Mutational analysis of a nanobody designed against a DksA/TraR zinc finger protein

The target is a zinc finger DksA/TraR C4-type domain-containing protein from Oceanospirillales.

Target sequence: MKPLTSKQEKQLKTILQSLKAGLQKTLQQTSESAQPVHLDQQAFGRVSRGGALQQQSMAKASEAHIKKRLQMTIKALKRFEADEYGFCPGCDQSIGFPRLEARPETPLCIQCQSKAEQRR

Starting nanobody, numbered sequentially along the chain: EVQLQASGGGFVQPGGSLRLSCAASGAPFHFLNMGWFRQAPGKEREFVSAIGNISSDTHYYADSVKGRFTISRDNSKNTVYLQMNSLRAEDTATYYCAWLLFVGGGVLALYWGQGTQVTVSS

Co-folded model of the target and the binder:
Amino acid sequence: MKPLTSKQEKQLKTILQSLKAGLQKTLQQTSESAQPVHLDQQAFGRVSRGGALQQQSMAKASEAHIKKRLQMTIKALKRFEADEYGFCPGCDQSIGFPRLEARPETPLCIQCQSKAEQRR
Amino acid sequence: EVQLQASGGGFVQPGGSLRLSCAASGAPFHFLNMGWFRQAPGKEREFVSAIGNISSDTHYYADSVKGRFTISRDNSKNTVYLQMNSLRAEDTATYYCAWLLFVGGGVLALYWGQGTQVTVSS
């Protein structure tokens, strides 16, 4: 994988800063104005929503996901401060711009992420 | 800071068409997953459509609009569009554009655009 260019790093840092601010704001707001709409990939074409009890469970899970995404974003920004952003801590190879463009806060390359998911 | 401006709403007869636009600034646009939500009076805000960023070739639609609405983006103009055809009375709502995250099989709106009113009535 090619290492990031300086332009790509600047763009990714800007996105991470905006993402951090948006996630922090979302956690501070009342639940109704910031609630995500939960759709699985199969349901986008056939949308299926649970009842009120299911929606309450999804709202609590959404808050947990927001907190997790914020932690990942903060960690990614700390890696920028250490000049380590863009390299996988599991194998020291470049994560690659396409993966970071899709999800800037991701900590691992595809191979190391797959290993971590298999071990779970 | 990300800023989103939605426009293009209006009054239209059933069966008519409208095209909504959403201009984005304050972040590199091609990184943004974008989408549209709508809210009718007295109802909860609901998902309408989403489009993935430049590294994703994905388009999503709620079942109620699939086949009638088309989402697109023009990265050179930092703009997302929603083409709404075959409009029905139940499409009457305030439409909002948003910067989205895909989370756990769903979407979360981080930033909202200002709403634009769409009214479908004879």

All structures and binding effects described here are inferred by computation, and none has been measured.

Step 1. The binder with N53Q/G106H/Y111L is a predicted hit comparable to the starting design, which remains the running best. In CDR2, Gln53 keeps the hydrogen bond to the backbone of target Glu101 and adds contact with target Ala102. In CDR3, His106 lies against target Pro36, Val37, His38 and Met58, where glycine offers little. Leu111, however, gives up the tyrosine's hydrogen bond to the backbone of target Ser18 and its packing against target Gly22. The gains and losses may cancel.

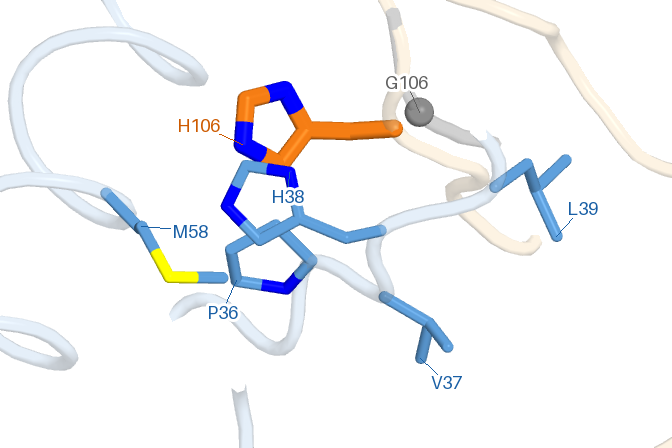
G106H near target Pro36, Val37, His38 and Met58, with the old residue in gray, the new side chain in orange and target residues in blue. Dashes in these pictures mark polar contacts in a single prediction; the text counts only contacts that most of the models share.

Step 2. Predicted affinity with N53E/G106P shows a large decline from the running best. The variant cannot be placed reliably on the target, so any explanation rests on the earlier contacts. Glu53 would bring a negative charge close to target Glu101, and Pro106 would restrict the CDR3 backbone beside target Val37 and Leu39. Either could be responsible.

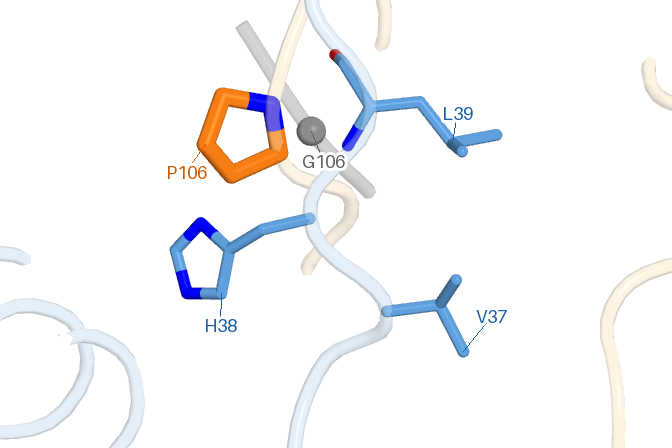
G106P near target Val37, His38 and Leu39, with the variant superimposed on the earlier design's pose.

Step 3. With I54S/V103I, the binder likely ranks above the running best, and both mutations are carried forward. In CDR3, Val103 only grazes target Arg69, whereas the longer Ile103 rests against His65 and Ile66 on a target helix. Ser54 gives up most of the isoleucine's contact with target Glu101. Binder Pro28, Val107 and Leu108 also gain contacts with target Thr14, Leu39 and Thr26, respectively. Fuller CDR3 packing is a plausible cause, although neither mutation is tested alone.

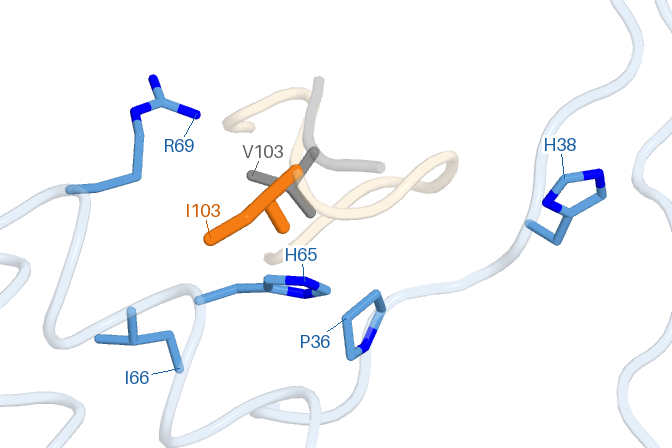
V103I with target His65, Ile66 and Arg69.

Step 4. G26R/S54A is predicted to be neutral for binding, and the running best is unchanged. Gly26 in CDR1 brushes target Thr14 and Ser18, while Arg26 finds no lasting partner. Ala54, like the serine, makes only marginal contact with target Glu101. The pose shifts, but these side chains appear to contribute little.

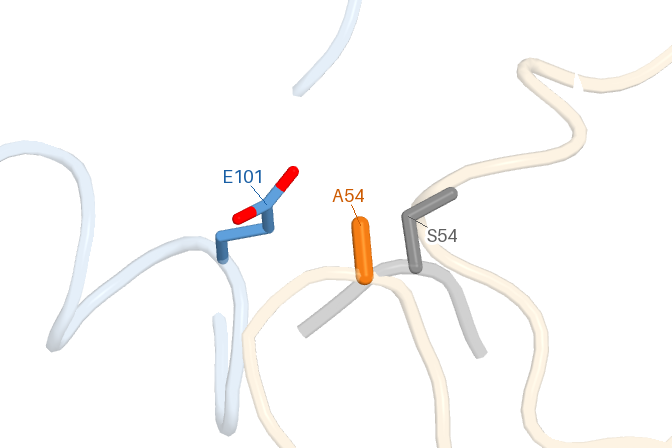
S54A beside target Glu101.

Step 5. With F102L/I103V/L110A, modelled binding weakens sharply. Leu102 preserves the backbone hydrogen bond to target Arg69 but lacks the phenylalanine's contact with target Leu39. Val103 scarcely reaches target His65 and Ile66, and Ala110 loses target Gly22 and Leu23. The binder moves, gaining a backbone bond from Ala109 to target Gln35 while its Asn53 and Ser55 lose their bonds to target Glu101. Shrinking these CDR3 side chains together probably removes too much nonpolar contact.

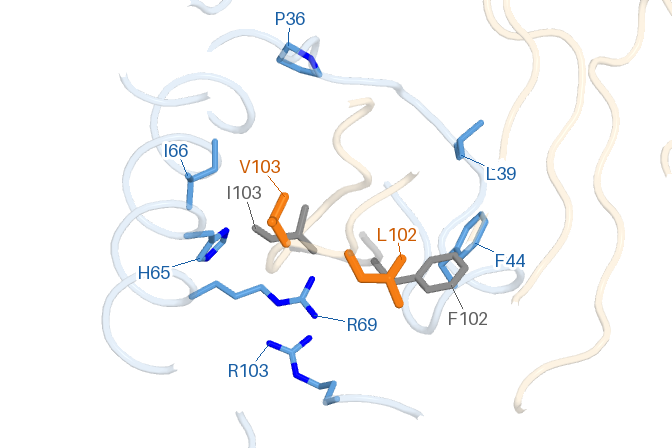
F102L/I103V with target Leu39, His65, Ile66 and Arg69.

Step 6. The binder with L101F/G105N/L110A is a much weaker predicted hit than the running best, and no dependable pose emerges. In the running best, Leu101 contacts target Leu19, Leu110 contacts target Gly22 and Leu23, and Gly105 skirts target His38 and Leu39. L110A again accompanies a large loss, which suggests that the leucine matters, but crowding by Phe101 or reduced flexibility at Asn105 could also contribute.

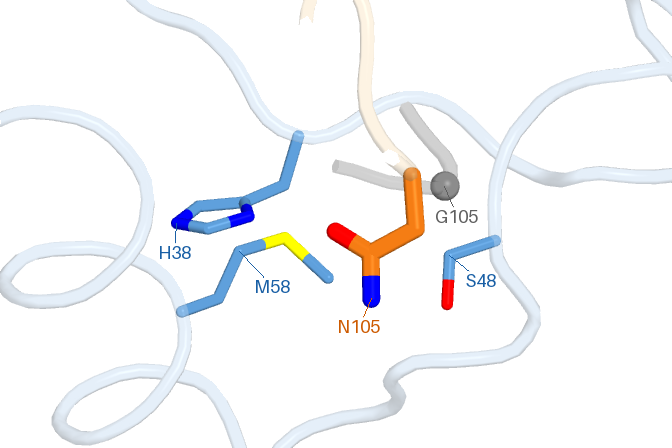
G105N with target His38, Ser48 and Met58.

Step 7. Computed affinity with P28Y/G104Y/L110F falls far below that of the running best, and the binding geometry is uncertain. Pro28 in CDR1 otherwise fits against Gln11, Thr14 and Ile15 of the target's first helix, with binder Leu110 farther along the same helix and Gly104 near target His65. Aromatic rings may be too bulky at one or more of these sites.

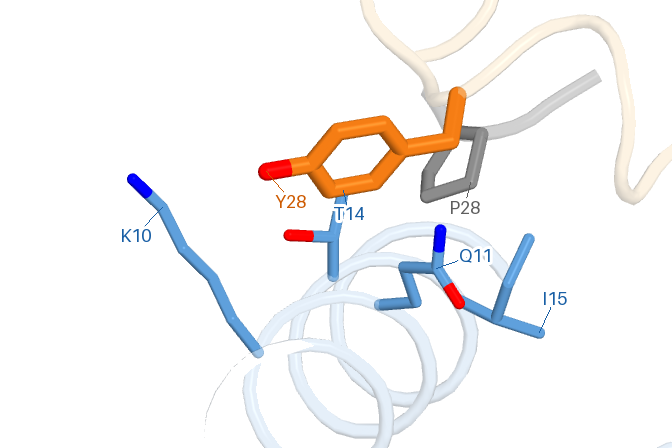
P28Y with target Lys10, Gln11, Thr14 and Ile15.

Step 8. F31V/W99Y/G105R is predicted to be strongly unfavorable for binding, and the variant's contacts cannot be assigned with confidence. In the running best, Phe31 of CDR1 bridges two target helices, touching Gln11, Leu12 and Ile15 on one and Phe97 and Glu101 on the other. Binder Trp99 covers target Ser18 and Leu19. Smaller replacements would probably fill these sites less well, though the effect of Arg105 cannot be separated.

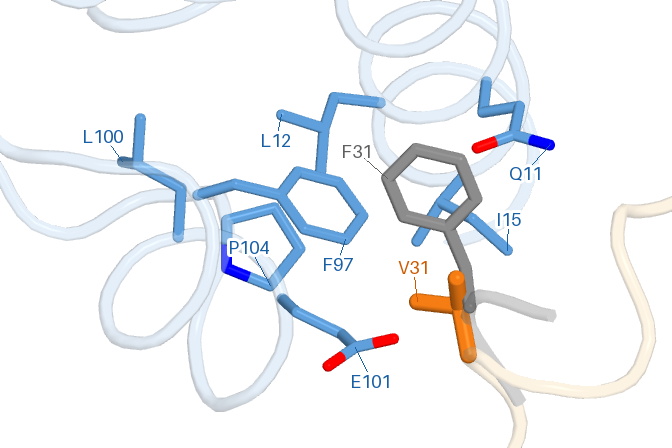
F31V with target Gln11, Leu12, Ile15, Phe97 and Glu101.

Step 9. With I103V/G106E, modelled binding weakens. Glu106 gains packing against target Val37 and His38 and a hydrogen bond to target Ser62, while Val103 keeps target His65 but loses Ile66. The lost hydrophobic contact, or the cost of drawing a carboxylate partly out of water, may outweigh the new interactions.

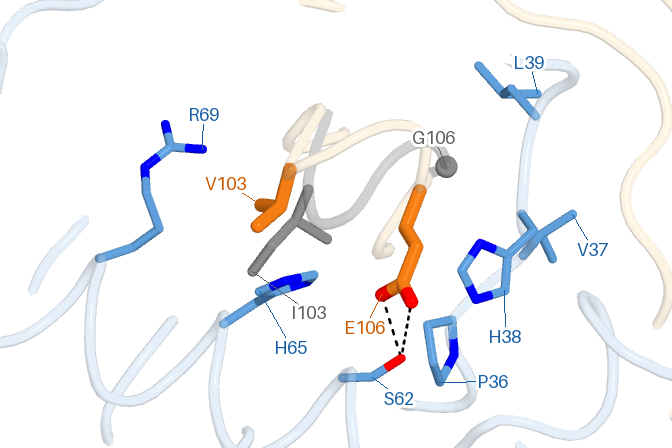
I103V/G106E with target Val37, His38, Ser62 and His65.

Step 10. The binder with P28F/S55Q is a weaker predicted hit than the running best. Phe28 retains target Thr14 and Ile15 but loses Gln11. Gln55 still bonds to target Glu101, but merely rests against target Pro98, whose backbone accepts a hydrogen bond from the serine. The pose shifts, separating binder Phe47 from target Leu39 and binder Trp99 from target Leu19, and breaking the backbone bond between binder Val107 and target Val37. The larger side chains may displace the binder as a whole.

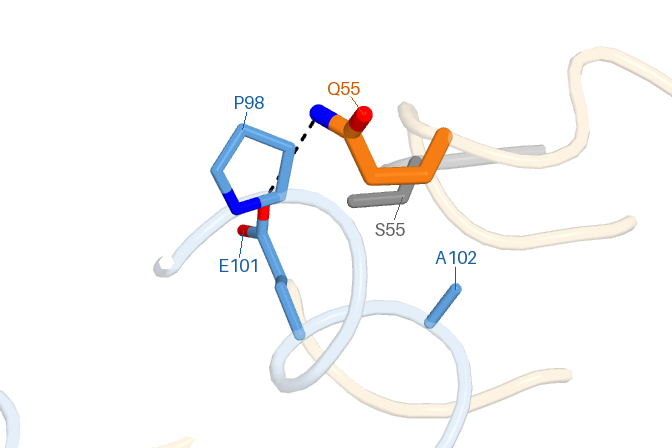
S55Q with target Pro98, Glu101 and Ala102.

Step 11. Expected affinity with S55T/L108R/A109Y drops steeply from the running best, leaving no trustworthy pose. Arg108 puts a charge where leucine meets target Thr26 and Ile66, a plausible mismatch. Thr55 also adds a branch at a hydrogen-bonding site, and Tyr109 adds bulk where alanine has no persistent target contact, so the cause remains open.

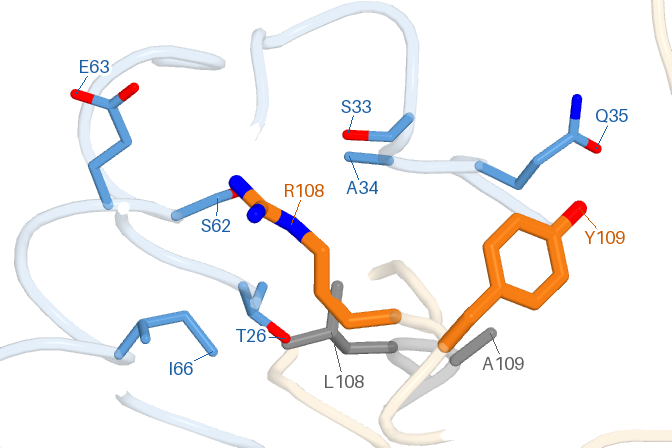
L108R/A109Y with target Thr26, Ser33, Ala34 and Ile66.

Step 12. With F31I/V107T, the binder likely ranks below the running best. Ile31 holds target Ile15 and Glu101 but no longer reaches Gln11, Leu12 or Phe97, suggesting that hydrophobicity alone cannot replace the ring. The more polar Thr107 loses the valine's packing against target Val37 and Leu39, along with its backbone bond to Val37. As the pose changes, binder Asn53 also loses its bond to target Glu101, and binder Ile103 leaves target Ile66.

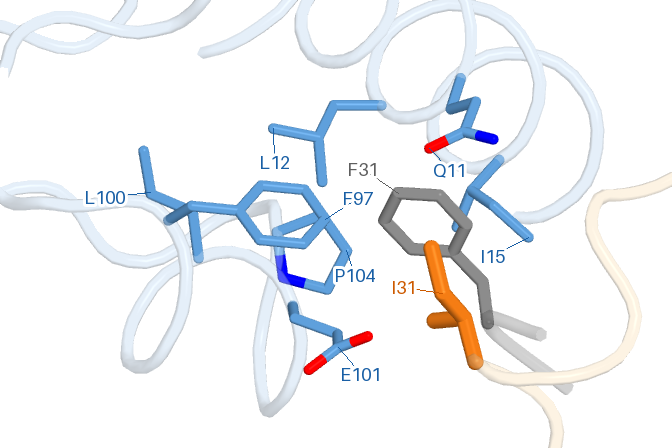
F31I with target Gln11, Leu12, Ile15, Phe97 and Glu101.

Step 13. F31I/L101W/L108Y is computed to be highly unfavorable for binding, and the variant has no well-defined placement. It removes the bridging ring of Phe31 and puts large aromatics where binder leucines meet target Leu19, Thr26 and Ile66. Underfilling the CDR1 site and overfilling the CDR3 sites are both possible explanations.

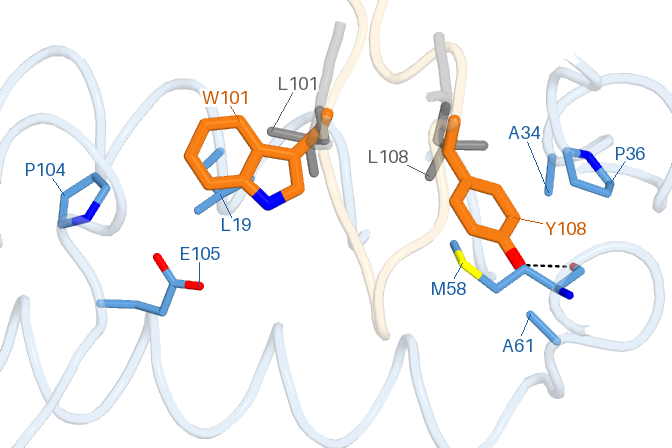
L101W/L108Y with target Leu19, Ala34, Pro36, Met58 and Pro104.

Step 14. With F31L/S55V/I103A, predicted binding weakens. Leu31 misses target Leu12 and Phe97, Val55 lacks the hydroxyl for bonding to target Pro98 and Glu101, and Ala103 falls short of target His65 and Ile66. Binder Ser54 gains a hydrogen bond to target Glu101, while binder Phe102 loses its backbone bond to target Arg69. Each mutation removes contacts, so none can be singled out.

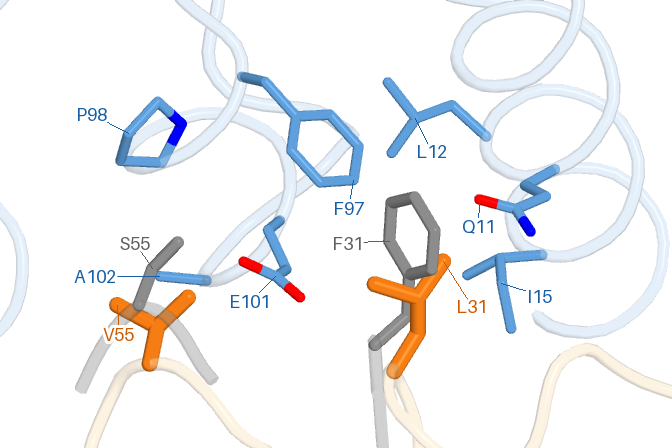
F31L/S55V with target Leu12, Ile15, Phe97, Pro98 and Glu101.

Step 15. The binder with N53D/L110Q/Y111F is a far weaker predicted hit than the running best, and its pose is unresolved. Asp53, like Glu53 in step 2, would place an acid near target Glu101. Gln110 makes a nonpolar contact with target Gly22 and Leu23 polar, and Phe111 lacks the hydroxyl that bonds to the backbone of target Ser18 and Gly22. Any of these could contribute.

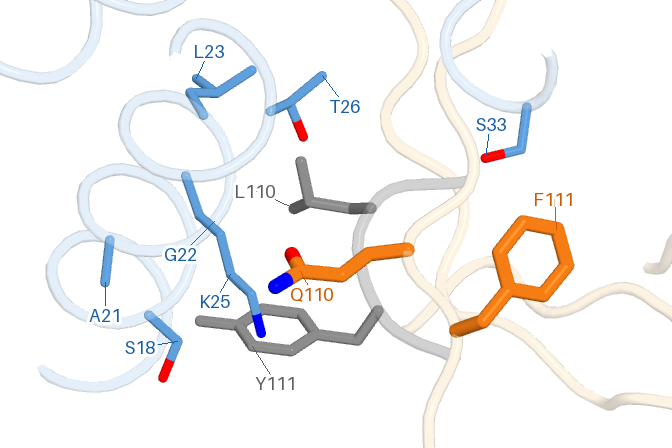
L110Q/Y111F near target Ser18, Gly22 and Leu23, with the variant superimposed on the earlier design's pose.

Step 16. Predicted affinity with H30S/L100V/V107I improves over the running best, and all three mutations are carried forward. In CDR1, His30 simply leans against target Glu101, whereas Ser30 forms a hydrogen bond to it, a pairing that suits a small hydroxyl donor. Neither Leu100 nor Val100 steadily engages the target. Ile107 only grazes target Phe44 here, without the valine's contacts with target Val37 and Leu39. The new bond is the most visible gain, but its effect is not isolated.

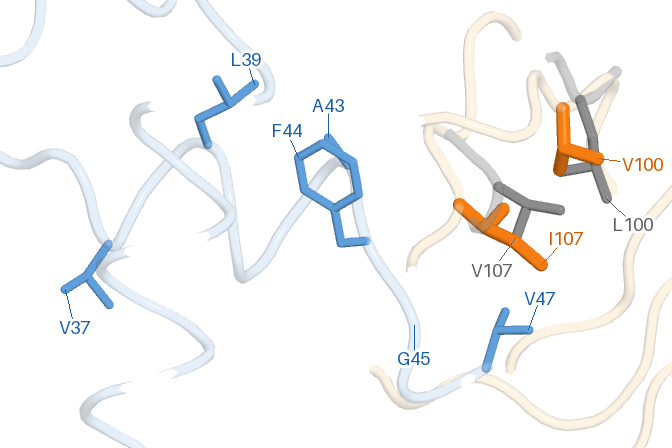
L100V/V107I with target Val37, Leu39 and Phe44.

Step 17. With L32M/N33S/D57N, the binder likely ranks above the running best and replaces it. Met32, like the leucine, has only slight contact with target Ile15, and binder positions 33 and 57 have no stable target partner before or after. The pose shifts, and binder Asn53 gains a hydrogen bond to the backbone of target Ala102. The mutated residues' own contacts do not explain the improvement, which may arise indirectly through loop shape.

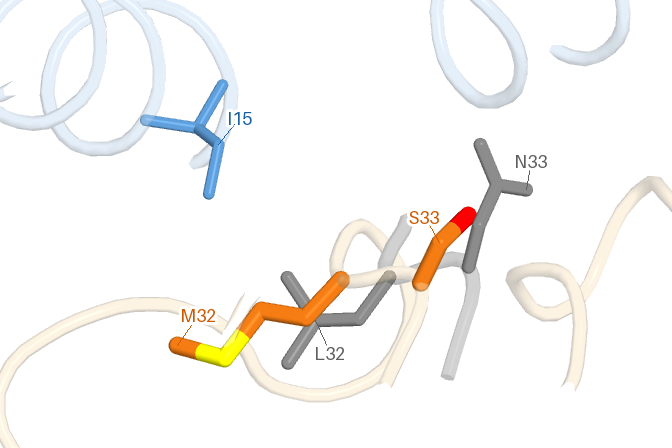
L32M/N33S with target Ile15.

Step 18. S54T/L101I is expected to be neutral for binding and is not retained. Thr54 sits more closely against target Glu101 than serine does, while Ile101 exchanges contact with target Leu19 for contact with target Arg69 in a shifted pose. These conservative mutations appear to trade interactions of similar value.

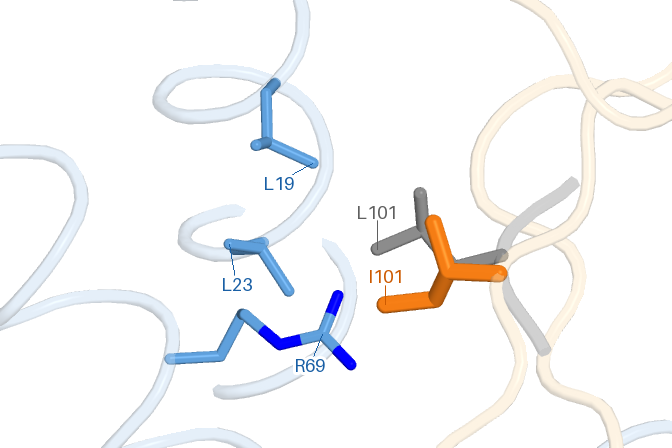
L101I with target Leu19, Leu23 and Arg69.

The best design overall comes from step 17 and carries H30S/L32M/N33S/I54S/D57N/L100V/V103I/V107I. It is predicted to bind far better than the starting design, with moderate confidence in the modelled interface.

Final sequence: EVQLQASGGGFVQPGGSLRLSCAASGAPFSFMSMGWFRQAPGKEREFVSAIGNSSSNTHYYADSVKGRFTISRDNSKNTVYLQMNSLRAEDTATYYCAWVLFIGGGILALYWGQGTQVTVSS

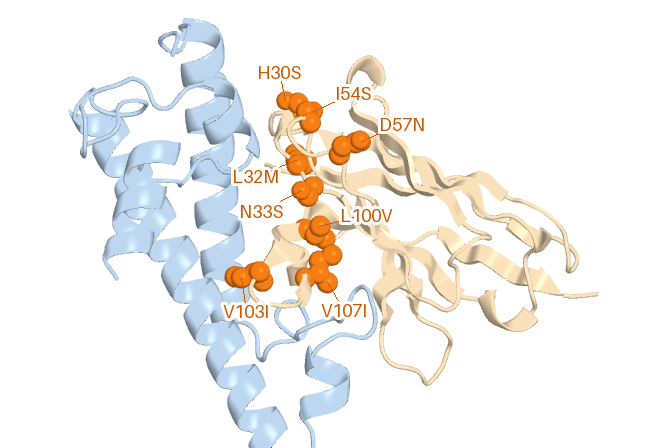
The whole final complex, with the target in pale blue, the binder in pale orange and the side chains that differ from the start as orange spheres.

The predictions favor closely fitted nonpolar side chains along the target's first helix, from Gln11 to Leu23. Binder Pro28, Trp99, Leu101 and Leu110 cover this surface, Tyr111 adds hydrogen bonds to its backbone, and the ring of Phe31 links it to target Phe97 and Glu101. Around target Pro98, Glu101 and Ala102, the preference is for small, uncharged hydrogen-bond donors, supplied by binder Ser30, Asn53 and Ser55.

Elsewhere the models favor medium-sized aliphatic residues in CDR3: Ile103 against target His65, Ile66 and Arg69, Leu108 against target Thr26 and Ile66, and Ile107, which in the final pose joins framework Phe47 against target Val37 and Leu39. Framework Asp63 lies near target Asp40, a possible repulsion that no step tests.

Because every step combines mutations, the lessons for single positions are inferences. With that limit, the predictions argue against an acid at binder position 53, an aliphatic replacement for Phe31, shorter side chains at 103 or 110, polar or charged residues at 107, 108 or 110, and aromatic bulk at 28, 101, 108 or 110.